# Fitting a minibinder to a YbaK domain protein

How can a helical binder cover a surface that mixes positive charge, exposed backbone and hydrophobic side chains? Each asks for a different partner: carboxylates, hydrogen-bonding groups or close nonpolar packing. This site, on a YbaK/aminoacyl-tRNA synthetase-associated domain-containing protein, has all three.

The target sequence: MKVTNQIESEIKQVMESLSITYSWIDVDPDFADTENFCQKYNYPMDKSGNTILVASKRGDKKYSACIVLATTRLDVNKKVKELMQVSRLSFANAEETTEITGMLIGGVTPVALPENLPLYIDSKVMHKDYVIIGGGSRSGKIQLDPEELLKLPNARVIEGLSKS

The starting minibinder, of 78 residues: DDDDEDLTIEERIERIKRRLRRAKREGSLEALERLREAFDELYDDAEEEGELDEYIEVLGNLDDDINYAKQTVINLLN

The two are predicted to dock like this:
């Protein structure tokens, strides 16, 4: 587990090395959850992105990262199941999430994930003029044009990754 | 969890539904993770007993509901 300053610095360095254009938002950790963040800092809820890890439950252990808008529901048991080609899956638990990402569940960012980890981006995310995603900790978030997410390794845009 | 070995599949389903409502009210990620384990055990038991087809629709809905509850709690607790 990395300390907050280390993970934020690493994430900024990765974004700069990939020539990602972004704005960093400093966040009071007491207001880091999506709803409180949006209220306190005056951002719309429907431009917040959640990054969620999904884990296979049978066969070879597989993982993927999924980005959906916070106002939508990730379609795990149809769309992600199809993408991962597995028979059973669910959200990765807190222990798995920390082991794979070095980040706590709820604070995961798609930046600086393992390069072999598939990254699926819901097409609804790509339709926003900007999105706010996690910054890897409770003290920061990232604002960017969603097209910048395509600079991340293994990123794919997926139609229908979320449902209302 | 504690006396599950004497419960029918239907009784275990109803117990999971009650635990899900409670975990959602409490906003408890820990409770949802334990519930995920109990659900997966029930699913595997139903499959091993040859009864999965009878319960596939309700189990599929519960599976989805547990994932969505976790997504919602993560948004409220991080």
């Amino acid at each position: 587990m990395k300390v907050t300053n280390q993970i934020e610095s690493e994430i900024k360095q990765v974004m700069e090395s990939l020539s990602i254009t972004y704005s960093w938002i400093d966040v009071d950790p007491d207001f880091a959850d999506t709803e409180n963040f949006c209220q306190k800092y005056n951002y719309p809820m429907d431009k917040s992105g959640n990054t969620i890890l999904v884990a296979s439950k049978r066969g070879d252990k597989k993982y993927s990262a999924c980005i959906v808008l916070a106002t939508t529901r990730l379609d795990v048991n149809k769309k992600v199941k199809e993408l991962m080609q597995v028979s059973r899956l669910s959200f990765a638990n807190a222990e798995e999430t920390t082991e794979i990402t070095g980040m706590l569940i709820g604070g995961v960012t798609p930046v600086a994930l393992p390069e072999n980890l598939p990254l699926y981006i819901d097409s609804k995310v790509m339709h926003k003029d900007y999105v706010i995603i996690g910054g890897g900790s409770r003290s920061g978030k990232i604002q960017l044009d969603p097209e910048e997410l395509l600079k991340l390794p293994n990123a794919r845009v997926i139609e229908g990754l979320s449902k209302s | 969890d504690d006396d599950d070995e004497d419960l029918t599949i239907e009784e275990r389903i109803e117990r999971i539904k009650r635990r899900l409502r409670r975990a959602k009210r409490e906003g408890s990620l820990e409770a949802l993770e334990r519930l995920r384990e109990a659900f997966d055990e029930l699913y595997d038991d139903a499959e091993e007993e040859g009864e999965l087809d009878e319960y596939i629709e309700v189990l599929g809905n519960l599976d989805d509901d547990i994932n969505y509850a976790k997504q919602t709690v993560i948004n409220l607790l991080n």

All structures and outcomes here come from prediction rather than measurement, so real binding may differ. Each candidate is made from, and compared with, the best design so far, called the reference. The binder meets the target mainly through helices 3 and 4.

## The end of helix 4 and the tail

What does N78I do at the binder's tip? It is predicted to be neutral, and the reference stays. Asn78 packs against the target's Gly106 and hydrogen-bonds to its backbone, whereas isoleucine only grazes the target's Asp33. That hydrogen bond therefore seems dispensable.

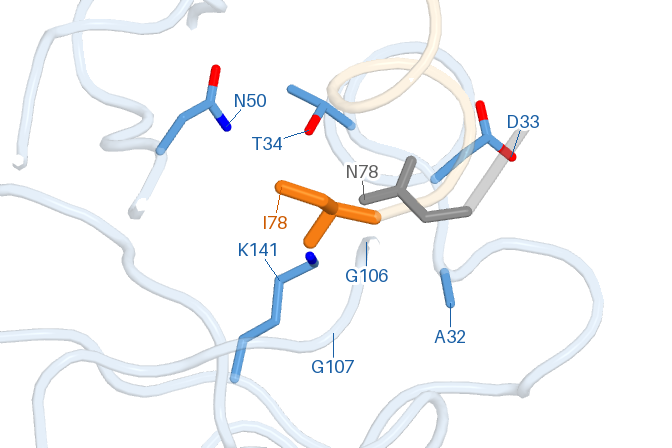
N78I near the target's Asp33, Thr34 and Gly106, with the old side chain gray, the new one orange and target residues blue. Only one of the repeated predictions is pictured each time, with dashes for its possible hydrogen bonds; some don't hold up in repeat predictions, and the text doesn't count them.

How does Q71G, in helix 4, fare? It is expected to be a stronger binder and becomes the reference. Gln71 lies against the target's Ile52 and Phe91 and hydrogen-bonds to the backbone of Thr72 and Leu74. Glycine gives this up, but the binder's Asn67 gains a hydrogen bond to the target's Asn77, and its Asp64 a salt bridge to Lys81. Removing the side chain may let the helix settle more comfortably.

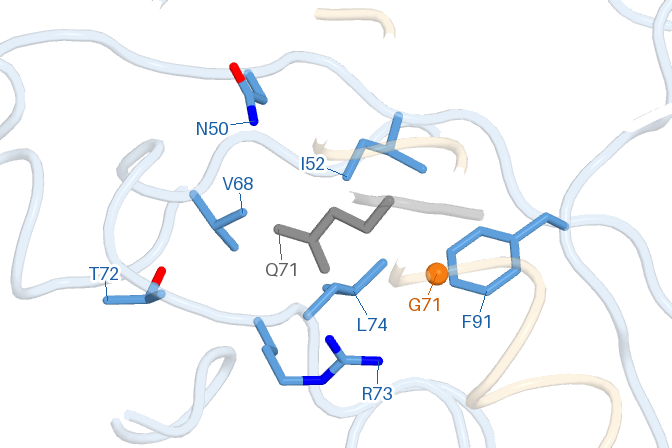
Q71G with the target's Ile52, Thr72, Leu74 and Phe91.

## Helix 3 and the neighboring contacts

What happens when D40S, in helix 3, joins N78D? The candidate is predicted to bind far worse and is dropped. Asp40 forms salt bridges with the target's Lys57 and Arg88, while serine offers only a hydrogen bond to Arg88. At the tip, Asp78 loses the hydrogen bonds that Asn78 now makes to the target's Thr34. The binder shifts, and its Glu33 leaves the target's Asn93 and Ala94. Either mutation could be responsible.

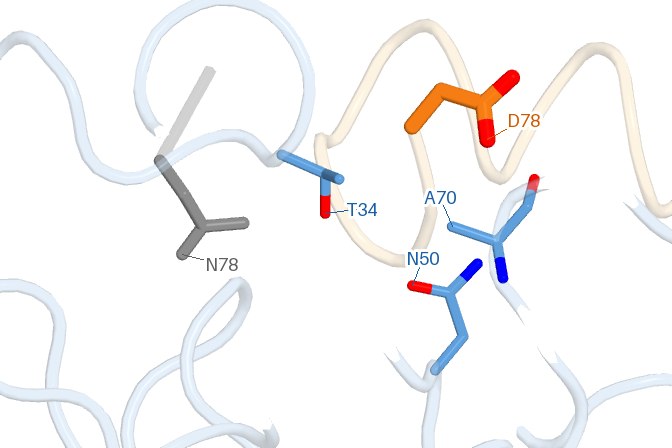
N78D near the target's Thr34 and Asn50, with the old binder laid onto the new pose.

And R36Q in helix 3, together with K70L in helix 4? The predicted effect is positive, making this the new reference. Arg36 sits near the target's like-charged Arg88, whereas glutamine hydrogen-bonds to Lys57 and Ser90. Leu70 gives up lysine's hydrogen bonds but still rests on the target's Phe91. Shedding positive charge beside a basic surface plausibly helps, though neither mutation is tested alone.

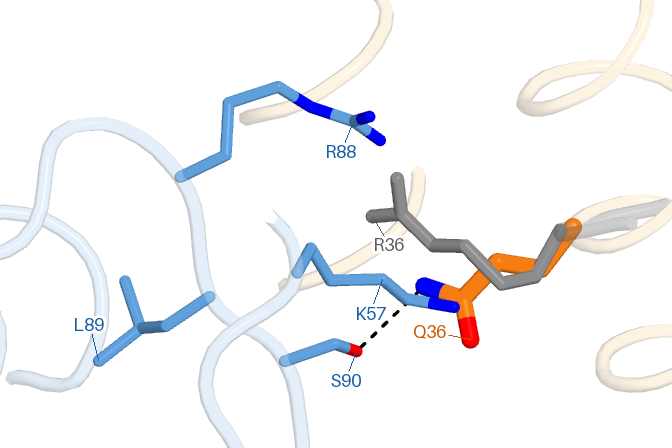
R36Q with the target's Lys57, Arg88 and Ser90.

## Helix 4 along the target's strands and loops

What follows from shortening a leucine with L77A? The candidate comes out behind in the prediction. Leu77 only brushes the target's Ile105 and Gly106, yet with alanine there, the binder's Ile74 loses its packing on Ile52 and Ile105, and Asn78 slips off Gly106. The leucine may support its neighbors' contacts, and it stays.

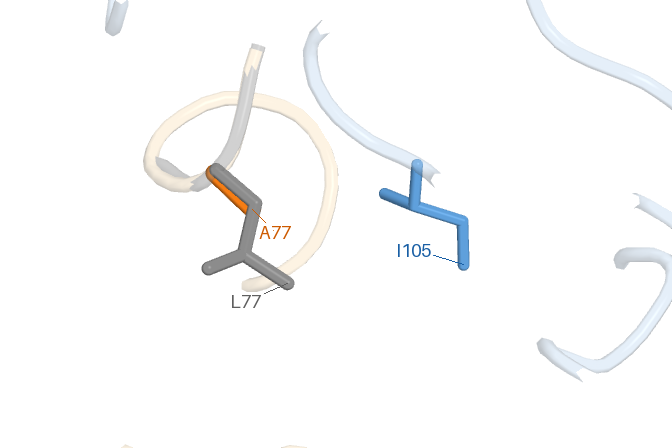
L77A beside the target's Ile105.

How does N67M affect the middle of the helix? It is predicted to be deleterious and is not kept. Asn67 hydrogen-bonds to the target's Asn77, Ser90 and the backbone of Leu89. Methionine packs against Val76, Ser90 and Phe91 but cannot replace those bonds, and the binder's Asp63 loses its salt bridge to Arg88. Extra nonpolar contact apparently does not repay the lost polar network.

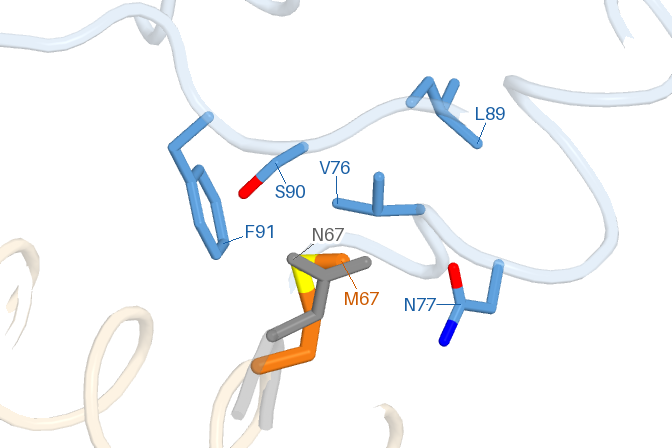
N67M among the target's Val76, Asn77, Leu89, Ser90 and Phe91.

What about a large ring, with L70W? This candidate is expected to be a weaker binder, so leucine remains. Tryptophan keeps the contact with the target's Phe91 and reaches Asn93, but the binder's Gln36 and Asn67 both lose their hydrogen bonds to Ser90. The bulk may push those polar partners out of alignment.

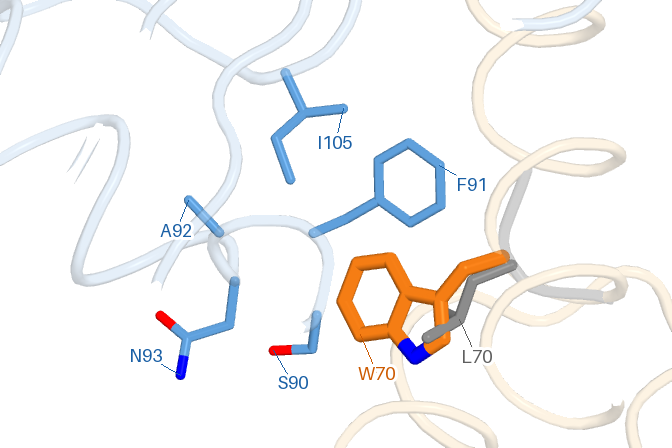
L70W beside the target's Ser90, Phe91 and Asn93.

## The basic rim and Asn77

Does removing a hydroxyl from helix 3 with Y43F matter? The prediction is essentially unchanged, and the reference stands. Both rings lie against the target's Arg58 and Arg88, suggesting that the flat aromatic face is the useful part.

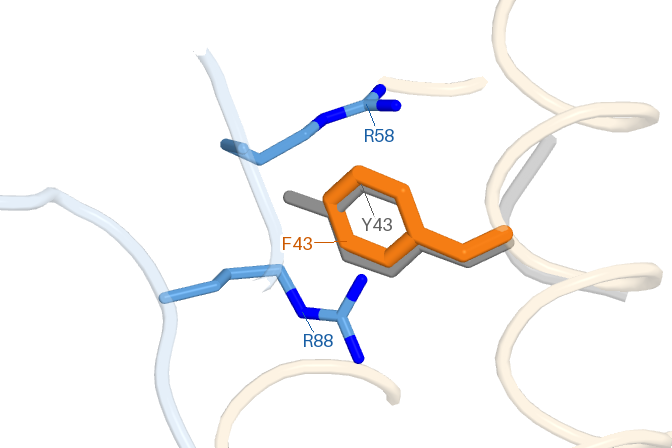
Y43F with the target's Arg58 and Arg88.

How does Y43R fare with Y68W in helix 4? The predicted effect is negative, and both are discarded. Arg43 replaces a ring with a positive charge close to the target's Arg58 and Arg88. Trp68 retains tyrosine's packing and backbone hydrogen bond with the target's Arg73. Repulsion at position 43 is the likelier cause, though the pair does not isolate it.

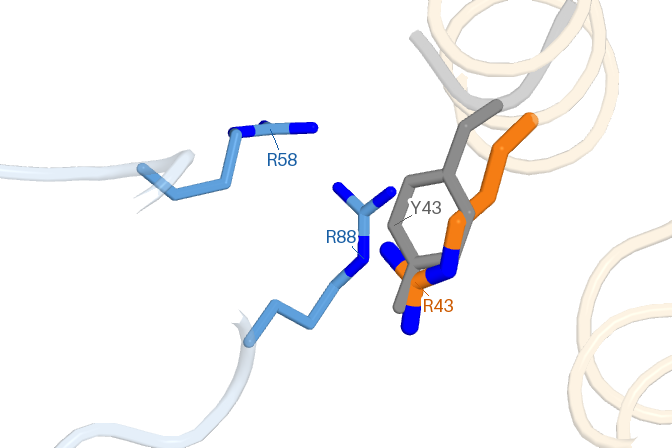
Y43R with the target's Arg58 and Arg88.

What does D63G do in helix 4? It is predicted to bind about as well and is not adopted. Asp63 forms a salt bridge with the target's Arg88, while glycine makes no lasting contact. The bridge may be redundant, since the binder's Asp40 also pairs with that arginine.

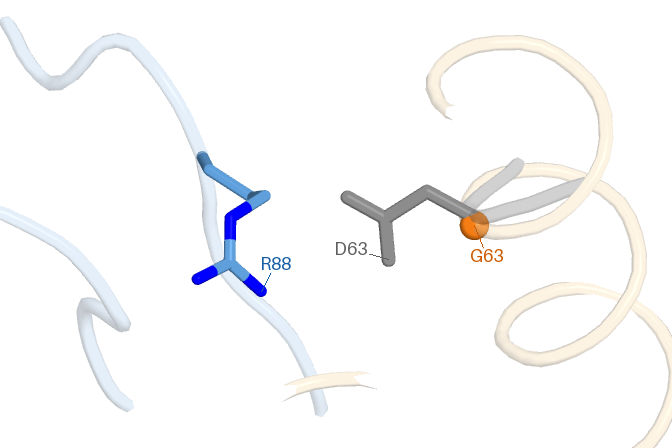
D63G near the target's Arg88.

And its neighbor, with D64A? The predicted effect is negligible, leaving the reference in place. Alanine loses aspartate's packing against the target's Asn77 but keeps the hydrogen bond to it. That bond comes from the binder's backbone, which may explain the tolerance.

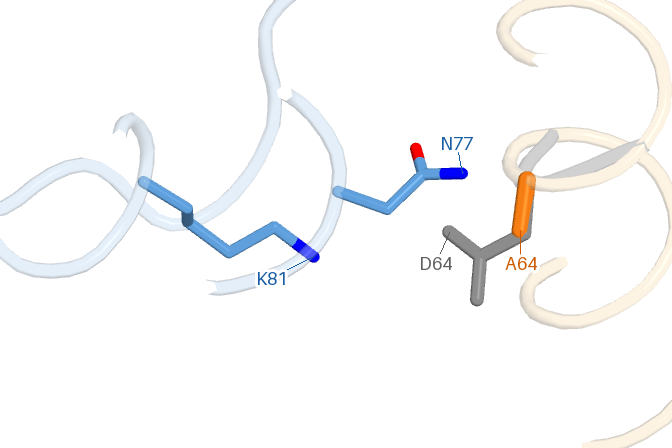
D64A near the target's Asn77 and Lys81.

How does Y68H behave? It comes out level in the prediction, and tyrosine stays. Histidine preserves both the packing against the target's Arg73 and the backbone hydrogen bond to it, so a smaller ring appears sufficient.

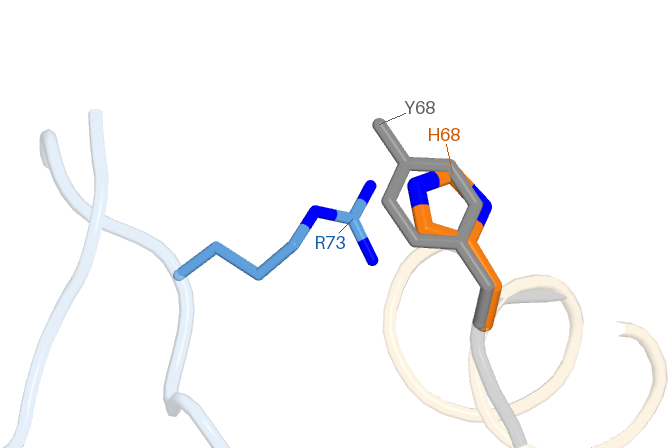
Y68H beside the target's Arg73.

## Along helix 4 to the tail

What happens when Y68A is combined with I74L? The candidate is predicted to bind far worse and is set aside. Alanine loses both of Tyr68's contacts with the target's Arg73. Leu74 still meets the target's Phe91 and Ile105 but, unlike Ile74, misses Ile52. The missing ring, the altered branching or both could account for the drop.

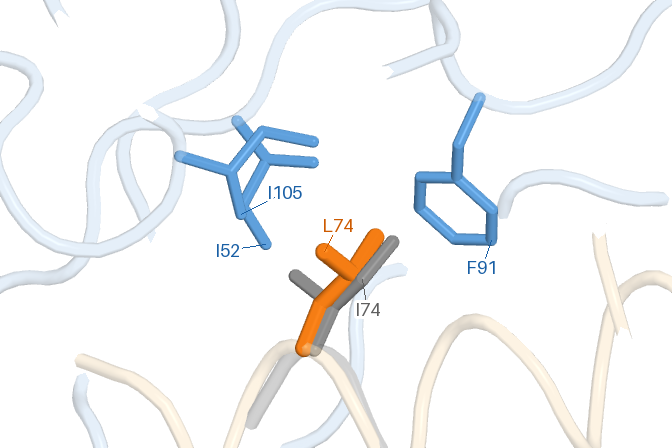
I74L with the target's Ile52, Phe91 and Ile105.

What about D63Y with N78Q? Together they are predicted to be neutral, and neither is carried forward. Tyr63 trades the salt bridge for packing against the target's Asn77, Arg88 and Leu89, plus a hydrogen bond to Leu89's backbone. Gln78 keeps the bonds to the target's Thr34 but leaves Gly106. The binder's Asp40 loses its bridge to Lys57 while Asp44 gains one to Arg88, so gains and losses may cancel.

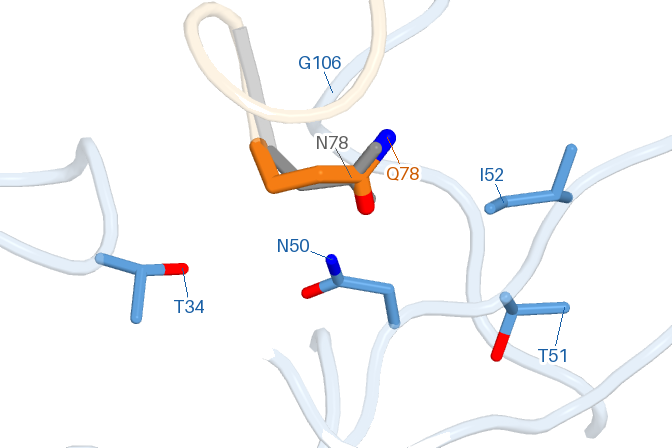
N78Q near the target's Thr34, Asn50 and Gly106.

Does removing a charge with D64N make a difference? The candidate is expected to bind much like the reference, which is retained. Asparagine keeps aspartate's packing and backbone hydrogen bond with the target's Asn77. As with alanine, the negative charge appears unnecessary.

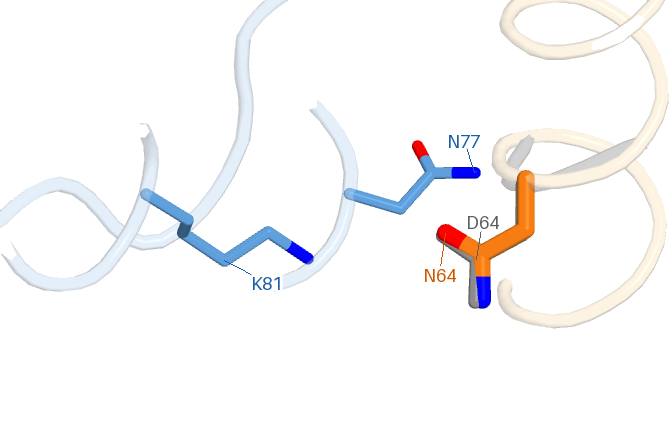
D64N near the target's Asn77 and Lys81.

## The interface as a whole

The best design carries Q71G, R36Q and K70L. It is predicted to bind far better than the start, with a confidently modelled interface.

Its sequence: DDDDEDLTIEERIERIKRRLRRAKREGSLEALERLQEAFDELYDDAEEEGELDEYIEVLGNLDDDINYALGTVINLLN

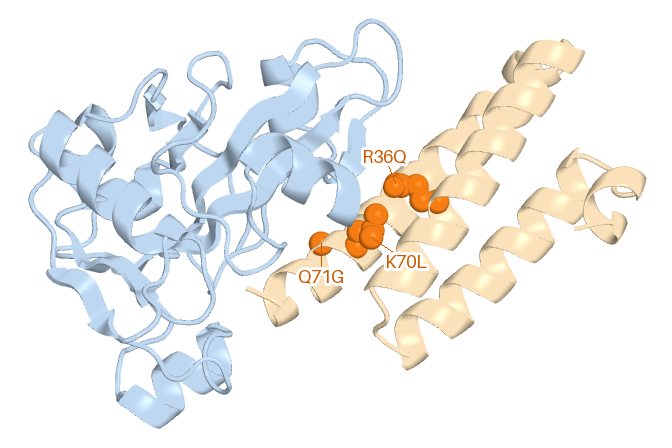
The final complex, with the target pale blue, the binder pale orange and side chains that differ from the start as orange spheres.

What does this target want from a binder? Against its Lys57, Arg58 and Arg88, the predictions favor a neutral or acidic face on helix 3: Gln36 for hydrogen bonds, Asp40 and Glu47 for salt bridges, and tyrosine or phenylalanine at 43. The case for each residue varies, since positions 36 and 40 change only in pairs and Glu47 is never varied.

On helix 4, they favor Asn67 for its hydrogen bonds, glycine over glutamine at 71, and a ring at 68 against the target's Arg73. The binder's Leu70 and Ile74 cover the hydrophobic patch around the target's Phe91, with Leu77 apparently supporting them. Binder positions 63 and 64 are forgiving, and 78 tolerates some substitutions.

The predictions disfavor methionine at 67, tryptophan at 70 and alanine at 77. Paired mutations also argue, less directly, against arginine facing the basic patch, against removing Asp40 while making the tip acidic, and against losing the ring at 68 while reshaping Ile74.